# Mutating a nanobody against the toxin CcdB

Target, CcdB from Xanthomonadaceae: MSQFCVYANADPASRRAVPCWLNVQSDLIDTVESRVVVPLLPPEQAGPLLTRLMPALPVAGETMVMDTAQITSVPMQMLGPQVANLSSERLLIIEALDFLTHGI

Starting nanobody (VHH): EVQLVESGGGLVQPGGSLTLSCAASGSIASINAIAWYRQAPGKKRELVAGISSDGSTNYMDSVKGRFTISRDNAKNSVYLQMNSLRAEDTAVYYCAAYDFRPSGNVYWGQGTLVTVSS

Here is the predicted structure of the unmutated complex.
Amino acid sequence: MSQFCVYANADPASRRAVPCWLNVQSDLIDTVESRVVVPLLPPEQAGPLLTRLMPALPVAGETMVMDTAQITSVPMQMLGPQVANLSSERLLIIEALDFLTHGI
Amino acid sequence: EVQLVESGGGLVQPGGSLTLSCAASGSIASINAIAWYRQAPGKKRELVAGISSDGSTNYMDSVKGRFTISRDNAKNSVYLQMNSLRAEDTAVYYCAAYDFRPSGNVYWGQGTLVTVSS
């Protein structure tokens, strides 16, 4: 599991609402059984709100919205196969996280 | 909407090789990821290998360097080449297709048994 990679949601109970997870946890931090992730939502579920808090990201040929305020920790078992590597979008992702935590 | 059928399981000696196939009833070109899972008796199902629509792959640590996942969109098939097989690789192997839209569905095959025994 690598930082800025996207994993399909392996949990059937939440998968309809959250198709995949963005791993935002640094590769230098090993929490063993879990990862800090942000839900990625289909644009139709995110509504018309476009902010630097909720950037649009390319995932496996689709556009997904980063739902930054719903940042959470999930067990490794909830992370399915890797579907994207968003390292090229890291500045956009980091800006959203910084806005969430610092307001700047 | 996609039906998956695994094949290629069987009995093999330790150190041997098998190729598993996952044949889809429809196009896999738009499927976001296809993965192989395995489940041994009395154990939880675990992700073995995955391949995304862009061709990116990932593997569980214990199979890295021994297993290779590949996909052929023209044949609507995904393969798992398993080399240097060990007794702990004994399991029923399932392929799963992750389709994010419209409903976030996952489609599962019925599984194929791999037994590694001397």
């Amino acid at each position: 599991m690598s930082q800025f990679c996207v994993y399909a949601n392996a949990d059937p109970a939440s998968r309809r609402a959250v198709p995949c997870w963005l791993n935002v946890q640094s590769d230098l931090i090993d929490t063993v059984e879990s990862r800090v992730v942000v839900p990625l939502l289909p644009p139709e579920q995110a509504g018309p709100l476009l902010t630097r808090l909720m950037p649009a990201l390319p995932v496996a040929g689709e556009t997904m919205v980063m739902d930054t305020a719903q940042i959470t920790s999930v067990p490794m078992q909830m992370l399915g196969p890797q579907v994207a590597n968003l390292s090229s979008e890291r500045l956009l992702i980091i800006e959203a996280l910084d806005f969430l935590t610092h307001g700047i | 909407e996609v039906q998956l059928v695994e094949s290629g399981g069987g009995l093999v000696q330790p150190g041997g090789s098998l190729t598993l196939s996952c044949a889809a009833s429809g196009s896999i070109a738009s499927i976001n990821a296809i993965a192989w899972y395995r489940q041994a008796p009395g154990k939880k199902r675990e992700l073995v290998a995955g391949i995304s629509s862009d061709g990116s792959t990932n593997y569980m640590d214990s199979v890295k360097g021994r297993f290779t996942i590949s996909r052929d969109n023209a044949k609507n098939s995904v393969y798992l080449q398993m080399n240097s097989l060990r007794a702990e690789d004994t399991a029923v192997y399932y392929c799963a297709a992750y389709d994010f839209r419209p409903s976030g569905n996952v489609y599962w095959g019925q599984g194929t048994l791999v037994t590694v025994s001397s």

The site on CcdB combined a mostly nonpolar patch (A8, P19, C20, V59, M64, P81, V83) with basic R15 and acidic E44 and E62. Numbering is sequential along each chain, with no antibody scheme applied. All structures and binding outcomes here were computed rather than measured, with designs compared by a model's score for the interface.

Each step mutated the parent, meaning the best design up to that point. Mutations are always in the nanobody, and the residues listed as its contacts are always CcdB's.

## 1. F100M+S103Y+V106E

In CDR3, F100 lay against CcdB A8, P19, C20 and V83, S103 grazed R16, and V106 rested on R15. The modelled interface deteriorated. Y103 packed against R16 and E106 formed a salt bridge with R15, but M100 reached only C20 and V59, and nanobody N32 lost its hydrogen bond to E62. The losses may have outweighed the new charge pair.

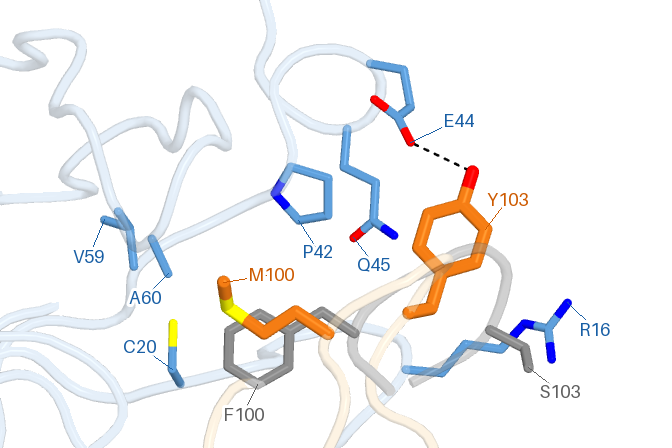
F100M and S103Y near CcdB R16, C20 and V59, with old side chains gray, new ones orange and target residues blue. In every panel, a dashed line is a polar contact in that particular model; only those that persist from model to model count as bonds in the text.

## 2. S52A+G104A

S52 in CDR2 sat on CcdB V83, while G104 in CDR3 only brushed R15. This pair was predicted to be advantageous and was carried forward. A52 kept the V83 contact and A104 packed against R15 and P19, although N32's hydrogen bond to E62 disappeared. Small nonpolar groups plausibly suited these surfaces, but neither mutation was tested alone.

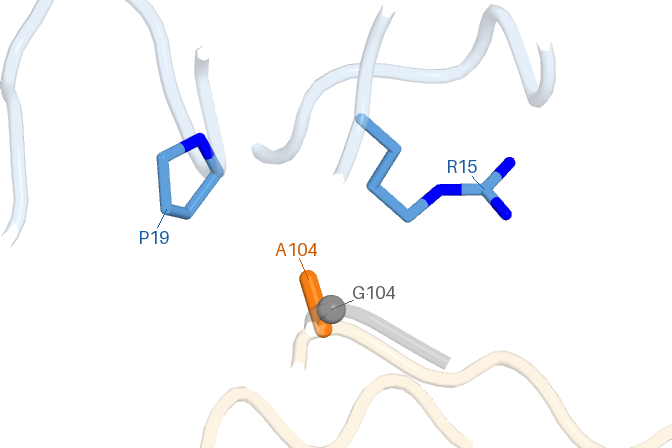
G104A beside CcdB R15 and P19.

## 3. N58I+V106Y

N58 in CDR2 made slight contact with CcdB Q82, and V106 leaned on R15. The variant was far inferior by the score, and the model could not place it reliably. Tyrosine may have been too bulky beside R15, though N58I could equally have been responsible.

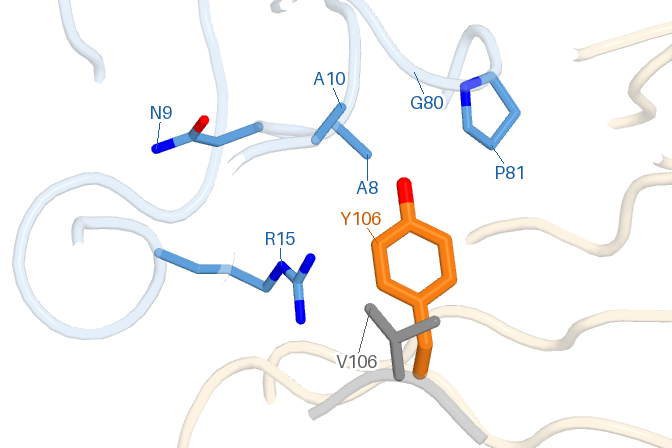
V106Y among CcdB A8, N9, A10 and R15.

## 4. A33Y+A104E

A33 in CDR1 packed against CcdB P81, and A104 against R15 and P19. Replacing both was predicted to impair binding severely. No dependable pose emerged, possibly because these close contacts left little room for larger side chains.

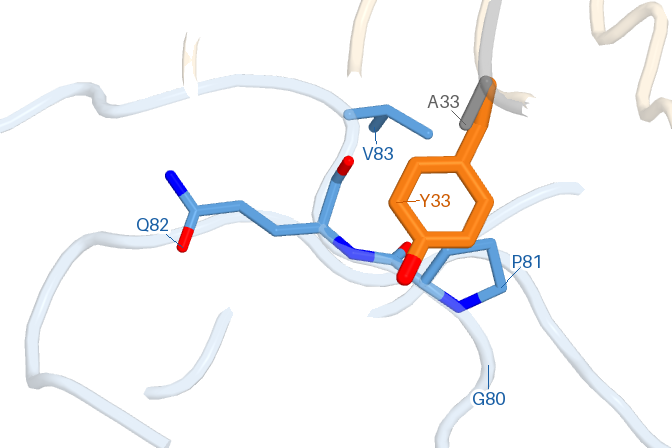
A33Y overlaid on the parent's pose, near CcdB G80, P81, Q82 and V83.

## 5. F100V+V106D

F100 covered CcdB A8, P19, C20 and V83, and V106 touched R15. The modelled interface deteriorated sharply. V100 contacted only E62 and V83, nanobody A104 lost its packing, and R101 lost its salt bridge to E62. D106 paired with R15, and Y98 and P102 gained contacts with R15 and P42 respectively. As in step 1, a new salt bridge apparently could not make up for poorer coverage of the nonpolar patch.

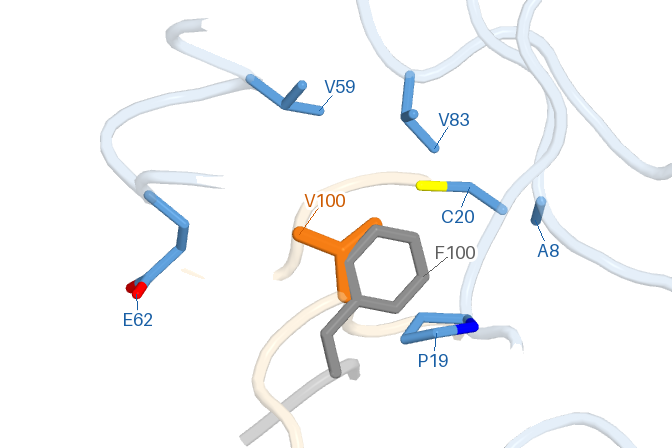
F100V with CcdB A8, P19, C20, E62 and V83.

## 6. A52F+F100M

A52 and F100 both touched CcdB V83, with F100 also spanning A8, P19 and C20. The combination was predicted to be highly damaging. The nanobody adopted a different pose, with F52 on A10, D11, P12 and Q77, and M100 on S14 and W21. Perhaps a phenyl ring could not fit where alanine's methyl group had been.

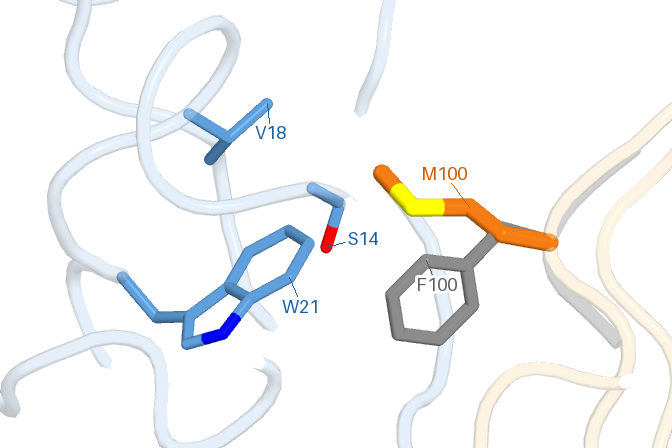
F100M near CcdB S14, V18 and W21, with the parent overlaid on the variant's pose.

## 7. N32M+A33N+A35I

In CDR1, N32 skimmed CcdB A60, E62 and V83, while A33 and A35 lay against P81. By the score, this variant fell far below the parent, and its placement was uncertain. Enlarging both alanines may have crowded P81, which would agree with step 4.

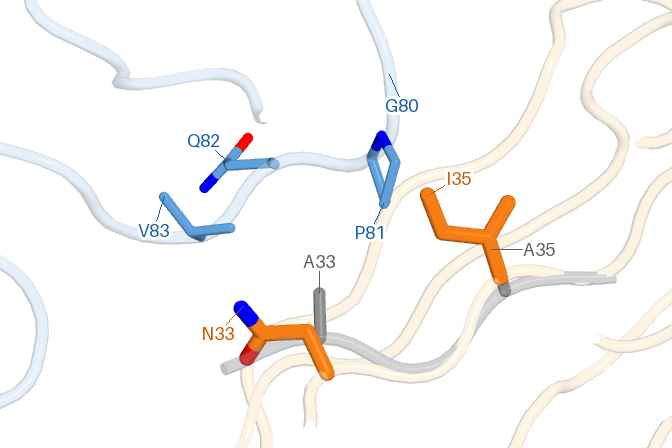
A35I and A33N overlaid on the parent's pose, near CcdB G80, P81, Q82 and V83.

## 8. D99T+R101K

In CDR3, D99 had no consistent contact with CcdB, whereas R101 formed salt bridges with E44 and E62 and packed against E62. The modelled interface improved, and this variant became the parent. K101 kept only the E62 packing, T99 made no lasting contact, and nanobody F100 lost touch with A8. These contacts do not explain the gain. Removing a negative charge from a loop facing acidic residues is one possible cause.

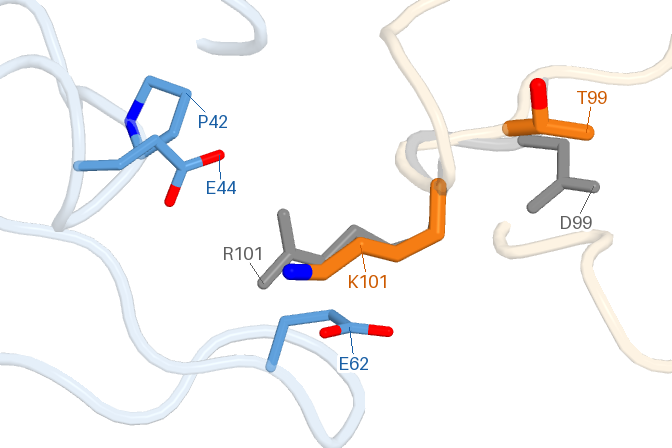
R101K and D99T with CcdB P42, E44 and E62.

## 9. K101N+A104E

K101 rested on CcdB E62, and A104 on R15 and P19. Predicted binding was greatly impaired, and no trustworthy pose was found. A104E had also appeared in step 4, which cast suspicion on it, but shortening residue 101 could have contributed.

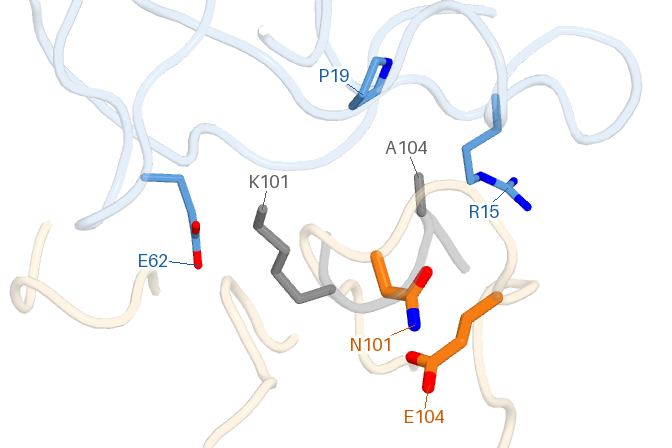
A104E and K101N overlaid on the parent's pose, with CcdB R15, P19 and E62.

## 10. S56H+S103E

S56 in CDR2 lightly touched CcdB Q82, and S103 hydrogen-bonded to R16. The result was markedly inferior by the score. H56 packed against Q82 and hydrogen-bonded to it, and E103 formed a salt bridge with R16. Nanobody N32 and S53 gained hydrogen bonds, while A33 came away from P81. The contacts give no clear explanation, although new polar bonds often fail to repay the cost of displacing water.

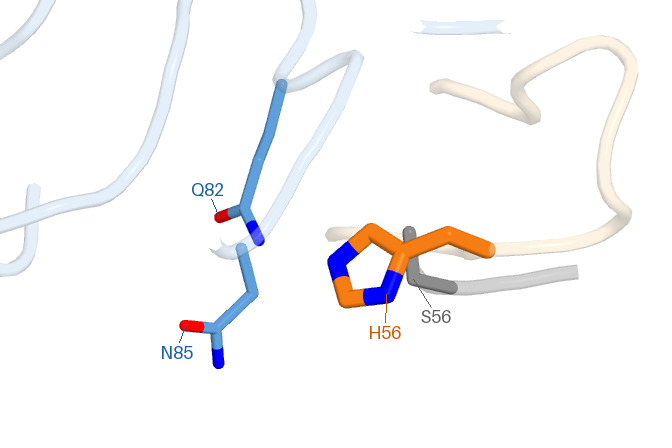
S56H beside CcdB Q82 and N85.

## 11. N32M+Y98H

N32 grazed CcdB A60 and V83, and Y98 in CDR3 packed against A8 and P81. These mutations were predicted to be damaging. M32 settled on V83 and H98 kept both of tyrosine's partners, so no lost contact accounted for the result. Histidine's smaller, more polar ring may have suited that nonpolar surface less well.

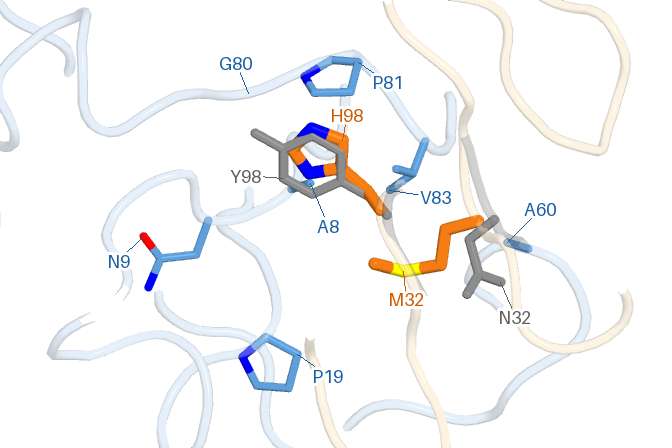
Y98H and N32M with CcdB A8, A60, P81 and V83.

## 12. N32E+N58I+S103Q

N32 sat at the edge of CcdB A60 and V83, N58 packed against Q82, and S103 hydrogen-bonded to R16. The modelled interface deteriorated badly, leaving no reliable pose. N58I was shared with step 3, and E32 may also have been repelled by CcdB E62.

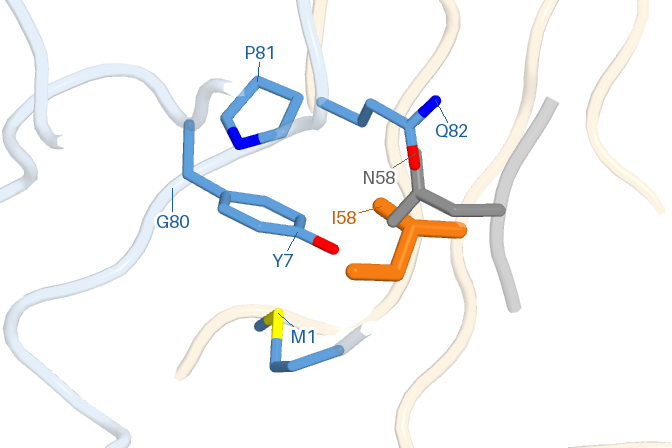
N58I near CcdB Y7, G80, P81 and Q82.

## 13. S53A+V106T

S53 in CDR2 just reached CcdB A60, and V106 lay on R15. The parent remained superior by the score. A53 had no stable partner, T106 hydrogen-bonded to R15 instead of packing against it, and nanobody N58 lost its packing on Q82. Threonine resembles valine in shape, so this hinted that position 106 preferred nonpolar contact with the arginine, although S53A was a confounder.

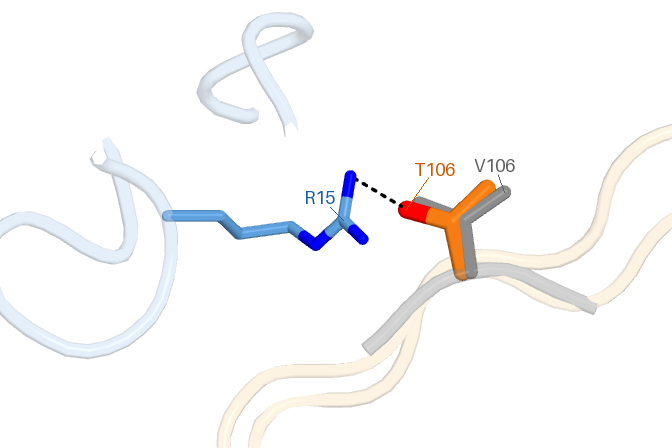
V106T beside CcdB R15.

## 14. G50S+S53H+Y98H

In CDR2, G50 brushed CcdB P81 and S53 brushed A60, while Y98 sat on A8 and P81. A large impairment of binding was predicted, and the model settled on no convincing pose. Adding a side chain at position 50 might have crowded P81, compounding any cost of Y98H.

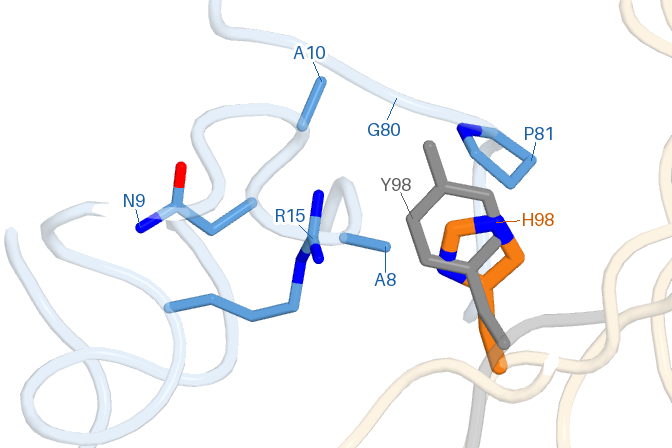
Y98H among CcdB A8, R15, G80 and P81.

## 15. N58S+F100L+K101R

N58 touched CcdB Q82, F100 lay across P19, C20, V59, M64 and V83, and K101 rested on E62. This variant was superior by the score and became the parent. S58 had no persistent contact, L100 held P19, C20 and V83, and nanobody N32 packed against V83. The restored R101 touched E62 and regained the E44 salt bridge.

Unlike methionine and valine earlier, leucine preserved contact with both P19 and C20. That may have let the salt bridge pay off, though the three mutations cannot be credited separately.

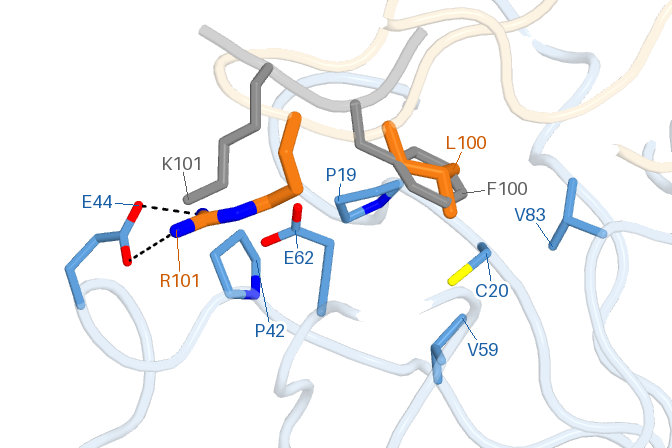
F100L and K101R with CcdB P19, C20, E44, E62 and V83.

## 16. N32S+A104G

N32 contacted CcdB V83, and A104 contacted R15 and P19. The modelled interface was essentially unchanged by the score, so the parent stayed. S32 still touched V83, and G104 made backbone-to-backbone hydrogen bonds with R15 and R16. R101 gained packing on M64 and S103 on R16, while L100 lost V83. The backbone bonds may have compensated for the missing methyl group.

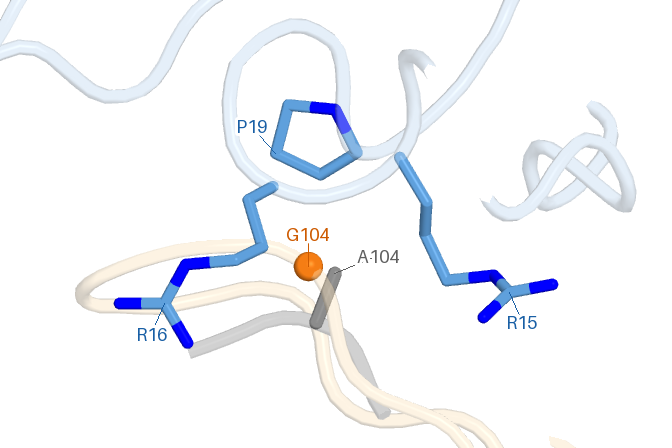
A104G with CcdB R15, R16 and P19.

## 17. A52S+R101L

A52 sat on CcdB V83, while R101 paired with E44 and packed against E62. The mutations were predicted to be tolerated, with no clear gain, and were not carried forward. S52 kept V83, and L101 lay against P42, E62 and M64. Nonpolar packing apparently could stand in for the salt bridge.

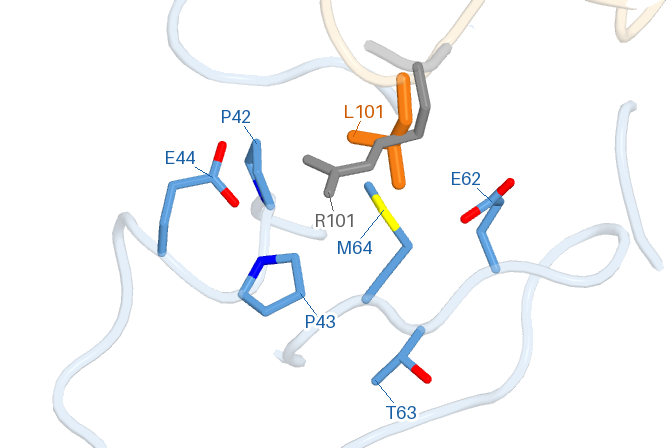
R101L among CcdB P42, E44, E62 and M64.

## The best design and what CcdB wants

The best design came from step 15: EVQLVESGGGLVQPGGSLTLSCAASGSIASINAIAWYRQAPGKKRELVAGIASDGSTSYMDSVKGRFTISRDNAKNSVYLQMNSLRAEDTAVYYCAAYTLRPSANVYWGQGTLVTVSS

It carried S52A+N58S+D99T+F100L+G104A, was far superior to the start by the score, and had a confidently predicted interface.

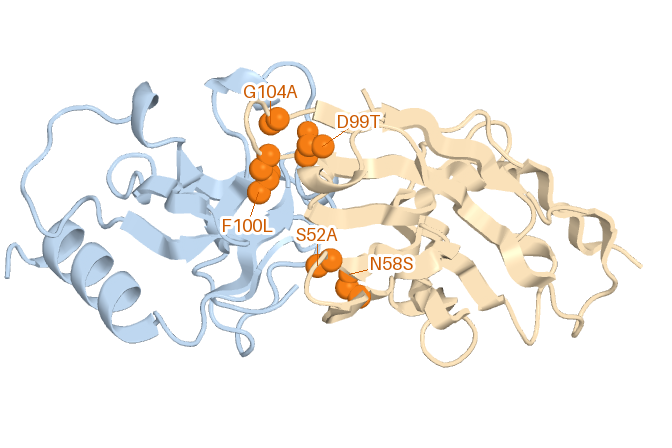
The final complex, with CcdB pale blue, the nanobody pale orange and side chains that differ from the start as orange spheres.

Every step changed several residues, so preferences at single positions remain inferences. The predictions favored a closely fitted nonpolar core: alanines at nanobody positions 33 and 35 against CcdB P81, tyrosine at 98 over A8 and P81, and leucine or phenylalanine at 100 on P19, C20 and V83. Around it, they favored alanine or serine at 52 beside V83, alanine or glycine at 104 beside R15, and valine at 106 on R15. Position 101 accepted arginine, lysine or leucine, all of which offer a hydrocarbon stretch to pack against CcdB E62.

The predictions disfavored designs with larger residues at 33, 35, 52 or 104, isoleucine at 58, histidine at 98, or methionine or valine at 100. They also disfavored every design with an acidic residue at 103, 104 or 106, even when it formed a salt bridge with CcdB R15 or R16. On this surface, they favored preserving close packing over adding charge pairs.